Fitting an antibody to the RNA polymerase subunit Rpo5

A tyrosine on one of the target's helices offers a binder both an aromatic face and a backbone that can hydrogen-bond. Nearby lie hydrophobic side chains, exposed loops, and strands carrying lysine and arginine. The target is DNA-directed RNA polymerase subunit Rpo5, and the binder is an antibody Fv with a heavy and a light chain. Every structure and binding effect described here is computed, and none is measured.

Target sequence: MTKKFNVLEHELVPDHILLTEEETQEVLKKYGITRGQLPKIKASDVVVKQIGAKPGDVIKIIRKSLTAGRAVAYRLVIE

Starting design: VH: QVQLVQSGGGLVKPGGSLRLSCAASGFTLTYGKMSWIRQAPGKGLEWVSDIETSSDATEYADFVKGRLTISRDNVKNSMYLHMNSLRVEDTAVYYCARDYGIFDVWGQGTLVTVSA VL: EIVMTQSPGTLSLSPGETATLSCRASQMIFEGSLAWYQQRRGQAPRLLIYGASSRATDTPDRFRGSGSGTDFILTISRLEPEDFAVYYCQYGFVVPSTFGQGTKLEIK

The two are predicted to dock like this:
Amino acid sequence: MTKKFNVLEHELVPDHILLTEEETQEVLKKYGITRGQLPKIKASDVVVKQIGAKPGDVIKIIRKSLTAGRAVAYRLVIE
Amino acid sequence: QVQLVQSGGGLVKPGGSLRLSCAASGFTLTYGKMSWIRQAPGKGLEWVSDIETSSDATEYADFVKGRLTISRDNVKNSMYLHMNSLRVEDTAVYYCARDYGIFDVWGQGTLVTVSA
Amino acid sequence: EIVMTQSPGTLSLSPGETATLSCRASQMIFEGSLAWYQQRRGQAPRLLIYGASSRATDTPDRFRGSGSGTDFILTISRLEPEDFAVYYCQYGFVVPSTFGQGTKLEIK
Repeated sequence: MTKKFNVLEHELVPDHILLTEEETQEVLKKYGITRGQLPKIKASDVVVKQIGAKPGDVIKIIRKSLTAGRAVAYRLVIE
Repeated sequence: QVQLVQSGGGLVKPGGSLRLSCAASGFTLTYGKMSWIRQAPGKGLEWVSDIETSSDATEYADFVKGRLTISRDNVKNSMYLHMNSLRVEDTAVYYCARDYGIFDVWGQGTLVTVSA
Repeated sequence: EIVMTQSPGTLSLSPGETATLSCRASQMIFEGSLAWYQQRRGQAPRLLIYGASSRATDTPDRFRGSGSGTDFILTISRLEPEDFAVYYCQYGFVVPSTFGQGTKLEIK
């Protein structure tokens, strides 16, 4: 087996930040939404595994766009 | 050069099927989110479906659930919309777009016409 | 579902004038996922403004996005002939992603 690819170090992978429960509740409350309204990402995702996120966790994603600069999004981890 | 190139539209009878294709160049679909948006003739834009391309987490608008399926092939750097049980009201131009919560890159659009 | 309501439906102006387009959300939204798109006749939409107020690449500086909370404005100063198009606001922070119904900016 060749060594595993560390996806967090790949230059094309956006930053994935695991939120604490307090940070999650701040986001949800500020924007008047529920967890279920967030776009989803599966726990089987390689990056989700690498950062130790589990179903029910919320991840903040930071992407760079040549057209739109920095884009911030959130994902609910699901099974 | 970042680009989305679409294909696969056409004329089909009610109850018919089509597959729309969206090929990306200048960026990699992997570790991203892609959406389909449609526009009926003379009407506004309407979100249809999206996919998280690293894990195949999918979402669908209520009006298309059970009839349309979004998929991707990261090796071909492409996304697809599999359309089944088509209805006349599905007649629209279908756009693919890169989805960062906002749609920063759009395909050129593919016309789907559903007519008896 | 978060509903985006645009007004007016149609705006008739002359080149050189200033257009003011409104987008109202049904509740307070995350500004970072509020965008404006331009669609010229026969073309795909293109991103014009992201994050409520930031211009996308190649968006002329006569386009200005503003607003917060539930009320957002696109202002187009010194209208050029190519600016007569349909404009959509969109919110993508949650599922489903939603568009306003559009404002058609047409030449008087």

Residues are numbered sequentially along each chain. Binder residues are marked heavy or light. Each variant is built on, and compared with, the working design, meaning the best so far.

What does heavy E59F, in CDR-H2, do to the starting design?

Result: The predicted effect is negative. Heavy Glu59 forms a salt bridge with target Lys40, whereas phenylalanine finds no steady partner. Heavy Ser55 also loses its hydrogen bond to the backbone of target Lys42. A carboxylate probably suits this lysine-rich strand better than an uncharged ring.

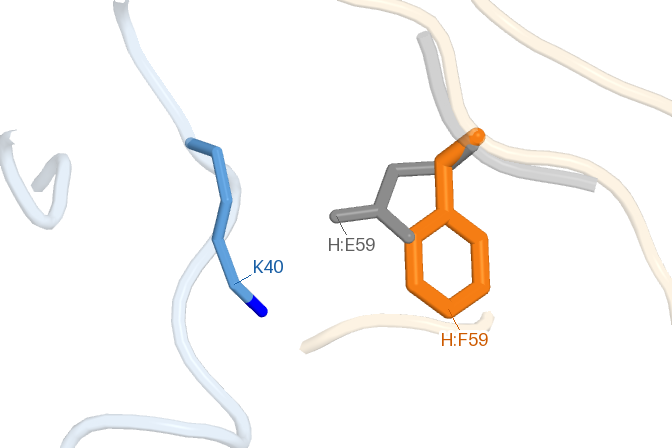
Heavy E59F is shown beside target Lys40, with the old side chain gray, the new one orange and target residues blue. Here and below, any dashes link polar atoms that lie close in one sampled model; the description keeps to bonds found in a majority of the models.

How does light Q27L, in CDR-L1, fare?

Result: It is expected to hurt. The amide of light Gln27 hydrogen-bonds to the backbone of target Tyr31 and Gly32. Leucine is similar in size but has no polar group to offer, and it only grazes that tyrosine.

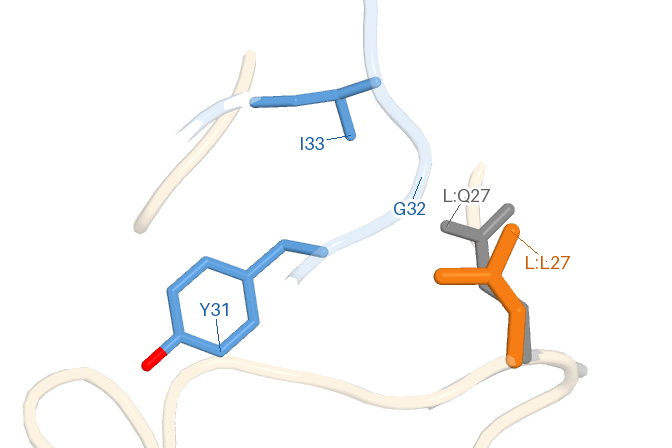
Light Q27L is shown with target Tyr31, Gly32 and Ile33.

What happens when heavy S55K and heavy E59D are combined in CDR-H2?

Result: The modelled interface deteriorates. Heavy Lys55 lies against target Lys42, Ser44 and Asp45, but lacks the serine's hydrogen bond to the Lys42 backbone. Heavy Asp59 keeps the negative charge yet loses the salt bridge to target Lys40, probably because it is shorter. Either loss could be responsible.

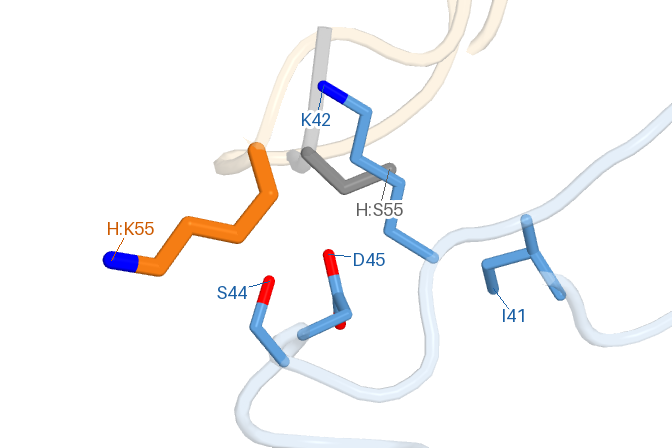
Heavy S55K is shown with target Ile41, Lys42, Ser44 and Asp45.

What follows from heavy G32D in CDR-H1 together with heavy R98T in CDR-H3?

Result: The pair is predicted to be harmful. Heavy Asp32 gains a salt bridge to target Arg63, which the glycine hardly reaches, while heavy Thr98 gives up the arginine's faint contact with target Ser65. Elsewhere, heavy Asp104 stops resting against target Thr67, and light Gln27 loses its bond to target Gly32. A new salt bridge does not guarantee a net gain.

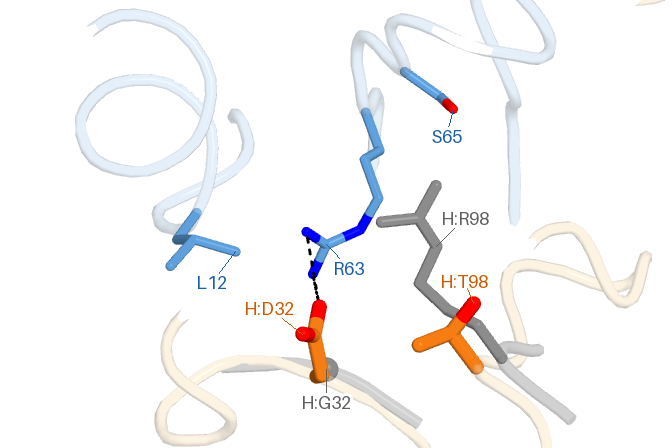
Heavy G32D and R98T are shown with target Leu12, Arg63 and Ser65.

What is the effect of heavy D104L, in CDR-H3?

Result: The predicted effect is negative. Heavy Asp104 accepts a hydrogen bond from target Ser65 and sits against Thr67. Leucine cannot make that bond and only brushes the threonine, and light Thr57 loses its bond to the backbone of target Leu66. This hydroxyl-bearing loop seems to favor a polar partner.

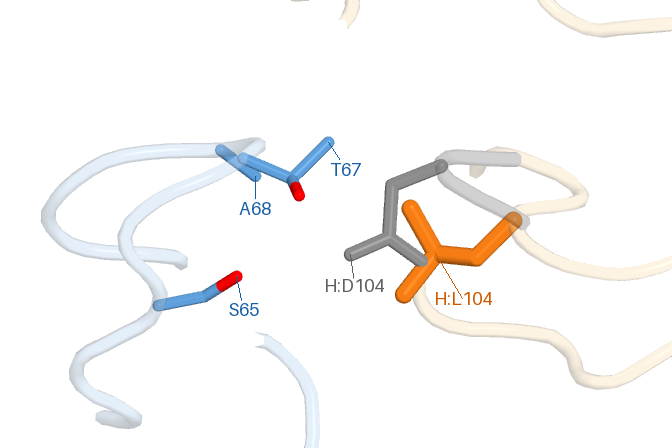
Heavy D104L is shown with target Ser65, Thr67 and Ala68.

How does the design respond to heavy K33G in CDR-H1 with heavy D104G?

Result: Together they are expected to hurt. Removing heavy Lys33 takes a positive charge away from target Arg75, which should ease repulsion. However, heavy Gly104 cannot keep the side-chain bond to target Ser65, and any relief apparently falls short. The effect of K33G alone remains unknown.

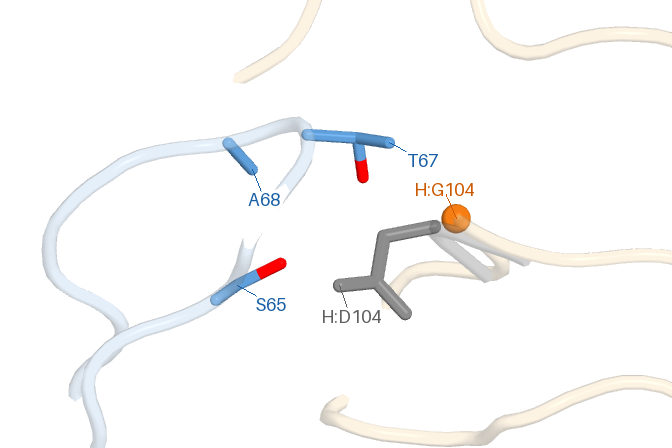
Heavy D104G is shown with target Ser65, Thr67 and Ala68.

What does heavy S55V do on its own?

Result: The modelled interface deteriorates. The binder shifts its pose, and the valine settles against target His16, Ile41, Asp45 and Val47. The serine's bond to the backbone of target Lys42 disappears, as does the bond from heavy Ser54 to target Asp45. The small hydroxyl probably helps hold CDR-H2 in place.

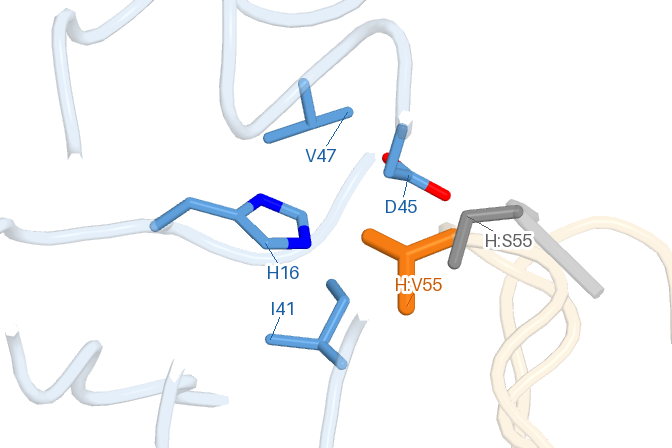
Heavy S55V is shown with target His16, Ile41, Asp45 and Val47, the old binder laid onto the new pose.

How does light F93M, in CDR-L3, compare?

Result: The predicted effect is positive. Light Phe93 nestles among target Tyr31, Ile33, Leu38 and Tyr74. Methionine keeps all but Leu38, and light Phe30 now reaches target Tyr74. A flexible hydrophobic chain may fit this patch more easily and leave room for the neighboring ring. F93M enters the working design.

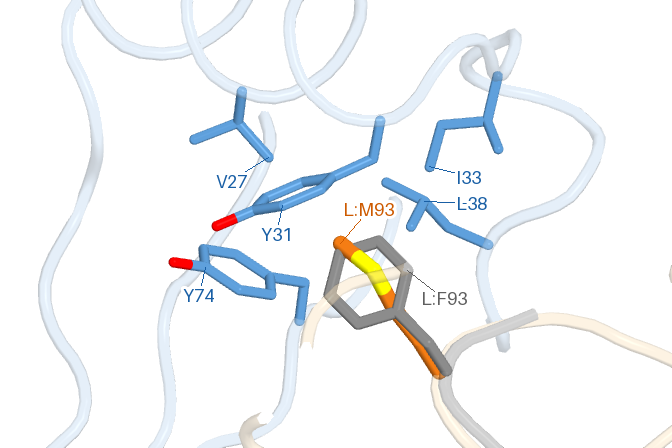
Light F93M is shown with target Val27, Tyr31, Ile33, Leu38 and Tyr74.

What comes of pairing heavy D104S with light Q27K?

Result: The predicted effect is strongly negative. Heavy Ser104 is polar but loses the bond to target Ser65, suggesting that the aspartate's reach or charge matters. Light Lys27 still bonds to the backbone of target Gly32, but no longer to that of Tyr31. Weakening separate anchors at once may explain the size of the drop.

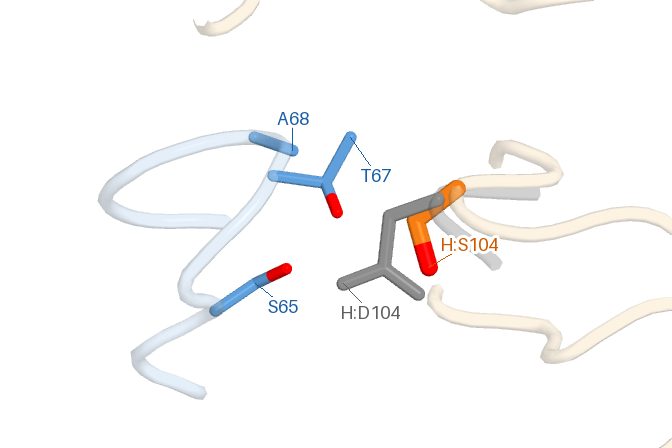
Heavy D104S is shown with target Ser65, Thr67 and Ala68.

What does the framework substitution light Y50N do?

Result: It is predicted to be helpful. Like the tyrosine, asparagine rests against target Ala68 and hydrogen-bonds to its backbone, and it adds a bond to the backbone of target Arg70. A compact amide, able to donate and accept, seems well matched to this exposed main chain. Y50N joins F93M in the working design.

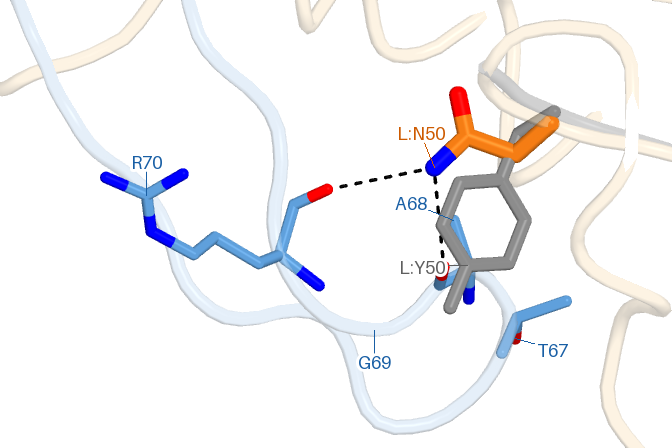
Light Y50N is shown with target Thr67, Ala68, Gly69 and Arg70.

What happens with light F30P, in CDR-L1?

Result: The modelled interface deteriorates sharply. Light Phe30 spans target Tyr31, Val72 and Tyr74, whereas proline reaches only Lys30 and Tyr31. Other contacts go too: light Gln27 with the target Tyr31 backbone, light Asn50 with target Arg70, and light Met93 with target Ile33. Proline probably both uncovers the hydrophobic patch and constrains the loop.

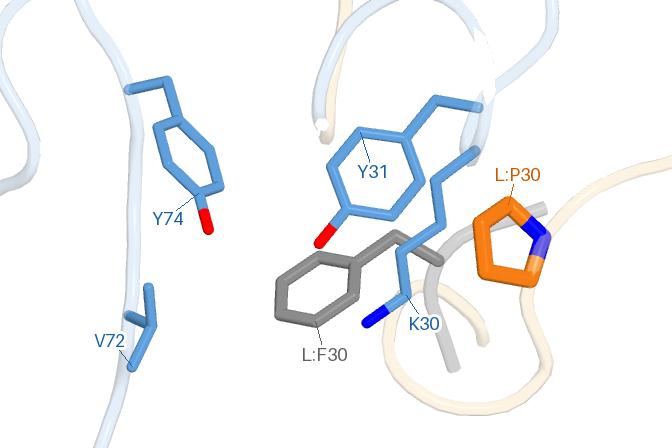
Light F30P is shown with target Lys30, Tyr31, Val72 and Tyr74.

How does light Q27H perform?

Result: It is expected to hurt. Histidine can form hydrogen bonds, yet it makes no lasting target contact where glutamine binds the backbone of target Tyr31 and Gly32. Taken with the leucine and lysine variants, this suggests that the position needs the length and geometry of glutamine's amide.

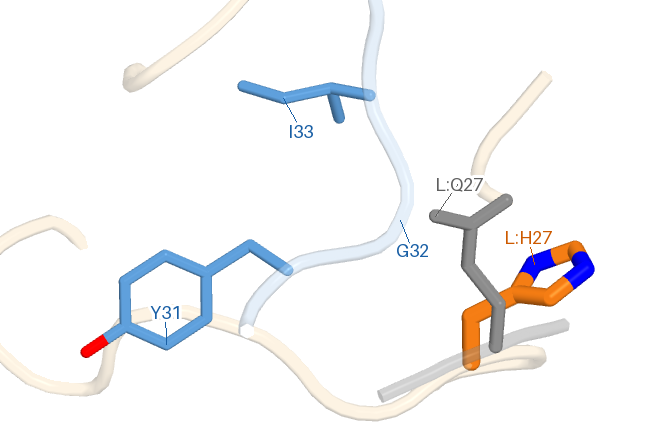
Light Q27H is shown with target Tyr31, Gly32 and Ile33.

What is the joint effect of heavy A57V in CDR-H2 and heavy Y100E in CDR-H3?

Result: The pair is predicted to be harmless, with no clear gain. Heavy Val57 adds target Ile41 to the alanine's contacts with Lys40 and Lys42. Heavy Glu100 stays against target Arg63 and Ala71 and forms a salt bridge with the arginine, but loses the tyrosine's contact with Ser65. Meanwhile heavy Glu52 loses a salt bridge to target Arg75 and comes near the like-charged Asp45. Gains and losses may cancel, and neither substitution is kept from this variant.

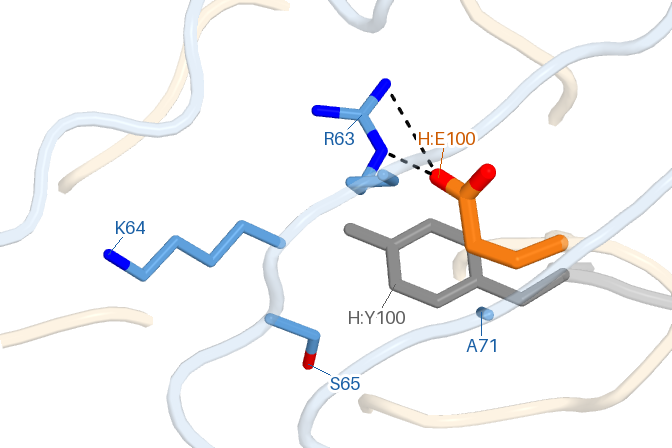
Heavy Y100E is shown with target Arg63, Lys64, Ser65 and Ala71.

How do heavy G32L and light F30Y act together?

Result: They are expected to hurt badly. Heavy Leu32, like the glycine, scarcely meets target Arg63, and light Tyr30 keeps the ring's contacts with target Tyr31, Val72 and Tyr74. The contacts do not explain the drop. Strain from replacing glycine is one possibility, and a poorly accommodated hydroxyl is another.

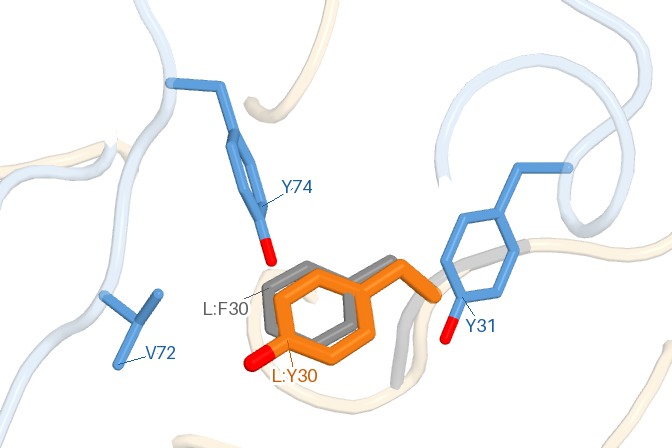
Light F30Y is shown with target Tyr31, Val72 and Tyr74.

What does heavy G32L do alongside heavy S55I?

Result: The predicted effect is strongly negative. The variant cannot be placed reliably on the target, so its contacts cannot be read. Isoleucine lacks the hydroxyl with which heavy Ser55 binds the target Lys42 backbone. Every variant replacing heavy Gly32 also fares worse, although each carries a second substitution, so the blame cannot be assigned.

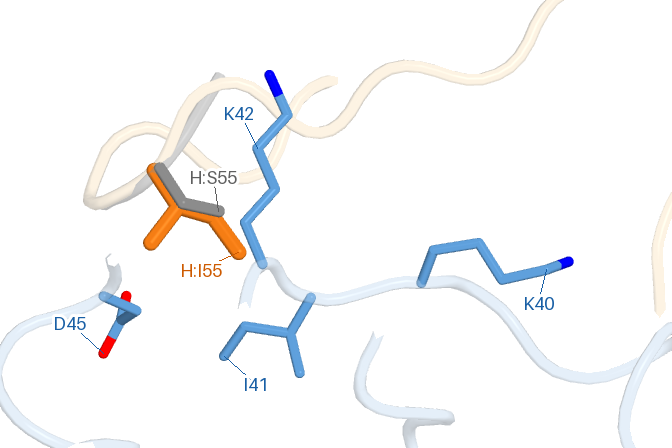
Heavy S55I is shown with target Lys40, Ile41, Lys42 and Asp45, the variant laid onto the earlier design's pose.

What happens when heavy A57V is paired with light I29A, in CDR-L1?

Result: The modelled interface improves. Heavy Val57 covers target Lys40, Ile41, Lys42 and Ile78, where alanine meets only the lysines, and the backbone of heavy Tyr31 gains a hydrogen bond to target Arg63. Light position 29 only skims target Tyr31 before and after. The valine's wider hydrophobic contact is a plausible cause, but neither substitution is tested alone. Both enter the working design.

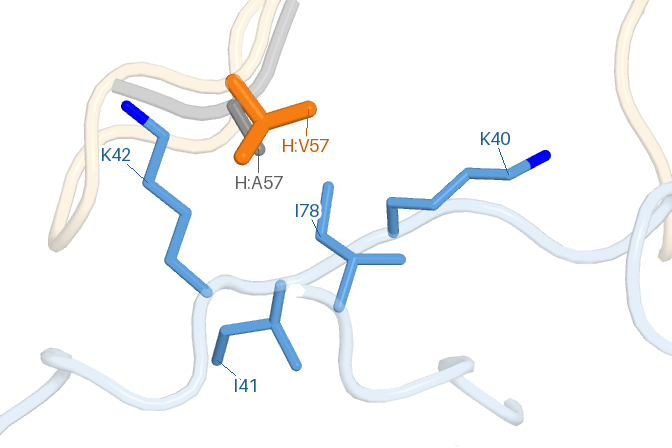
Heavy A57V is shown with target Lys40, Ile41, Lys42 and Ile78.

What is the effect of light V94G, in CDR-L3?

Result: It is predicted to be harmful. Light Val94 presses against target Ile33 and Gln37, while glycine leaves only glancing contacts with them and Pro39. Losing the side chain probably opens a gap and may loosen the loop.

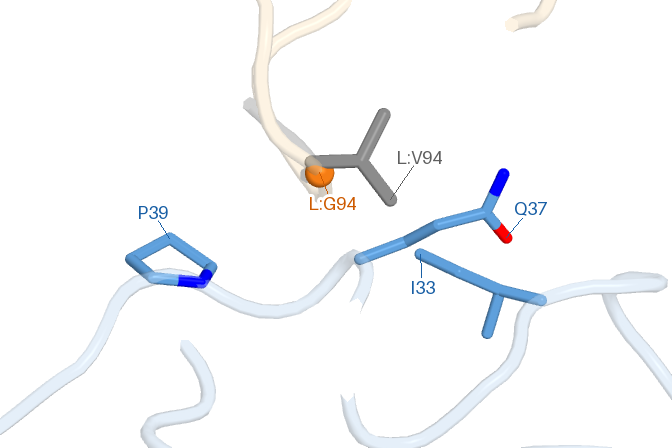
Light V94G is shown with target Ile33, Gln37 and Pro39.

The best design overall carries heavy A57V with light I29A, Y50N and F93M. Its predicted binding is far better than that of the starting design, and its interface is modelled with confidence.

Final design: VH: QVQLVQSGGGLVKPGGSLRLSCAASGFTLTYGKMSWIRQAPGKGLEWVSDIETSSDVTEYADFVKGRLTISRDNVKNSMYLHMNSLRVEDTAVYYCARDYGIFDVWGQGTLVTVSA VL: EIVMTQSPGTLSLSPGETATLSCRASQMAFEGSLAWYQQRRGQAPRLLINGASSRATDTPDRFRGSGSGTDFILTISRLEPEDFAVYYCQYGMVVPSTFGQGTKLEIK

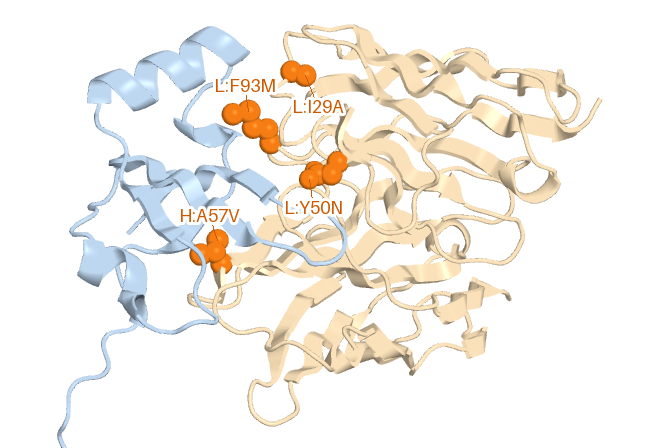
The whole final complex is shown with the target pale blue, the binder pale orange and the side chains that differ from the start as orange spheres.

What does this target want from a binder? The predictions favor hydrophobic cover around target Tyr31, Ile33, Val72 and Tyr74, supplied by a ring at light 30, a flexible methionine at light 93 and valine at light 94. Valine at heavy 57 appears to suit target Ile41 and Ile78. Heavy Tyr31 and Tyr100 and light Thr57 and Val95 also carry the interface, though none is tested alone.

Around that packing, the predictions favor polar groups of the right reach. Light Gln27, light Asn50 and heavy Ser55 bind exposed target backbone, heavy Asp104 binds target Ser65, and heavy Glu59 pairs with target Lys40.

They argue against giving these polar anchors hydrophobic replacements, and against assuming that a similar charge or polarity will do. They also discourage proline at light 30, glycine at light 94 and, less certainly, any side chain at heavy 32.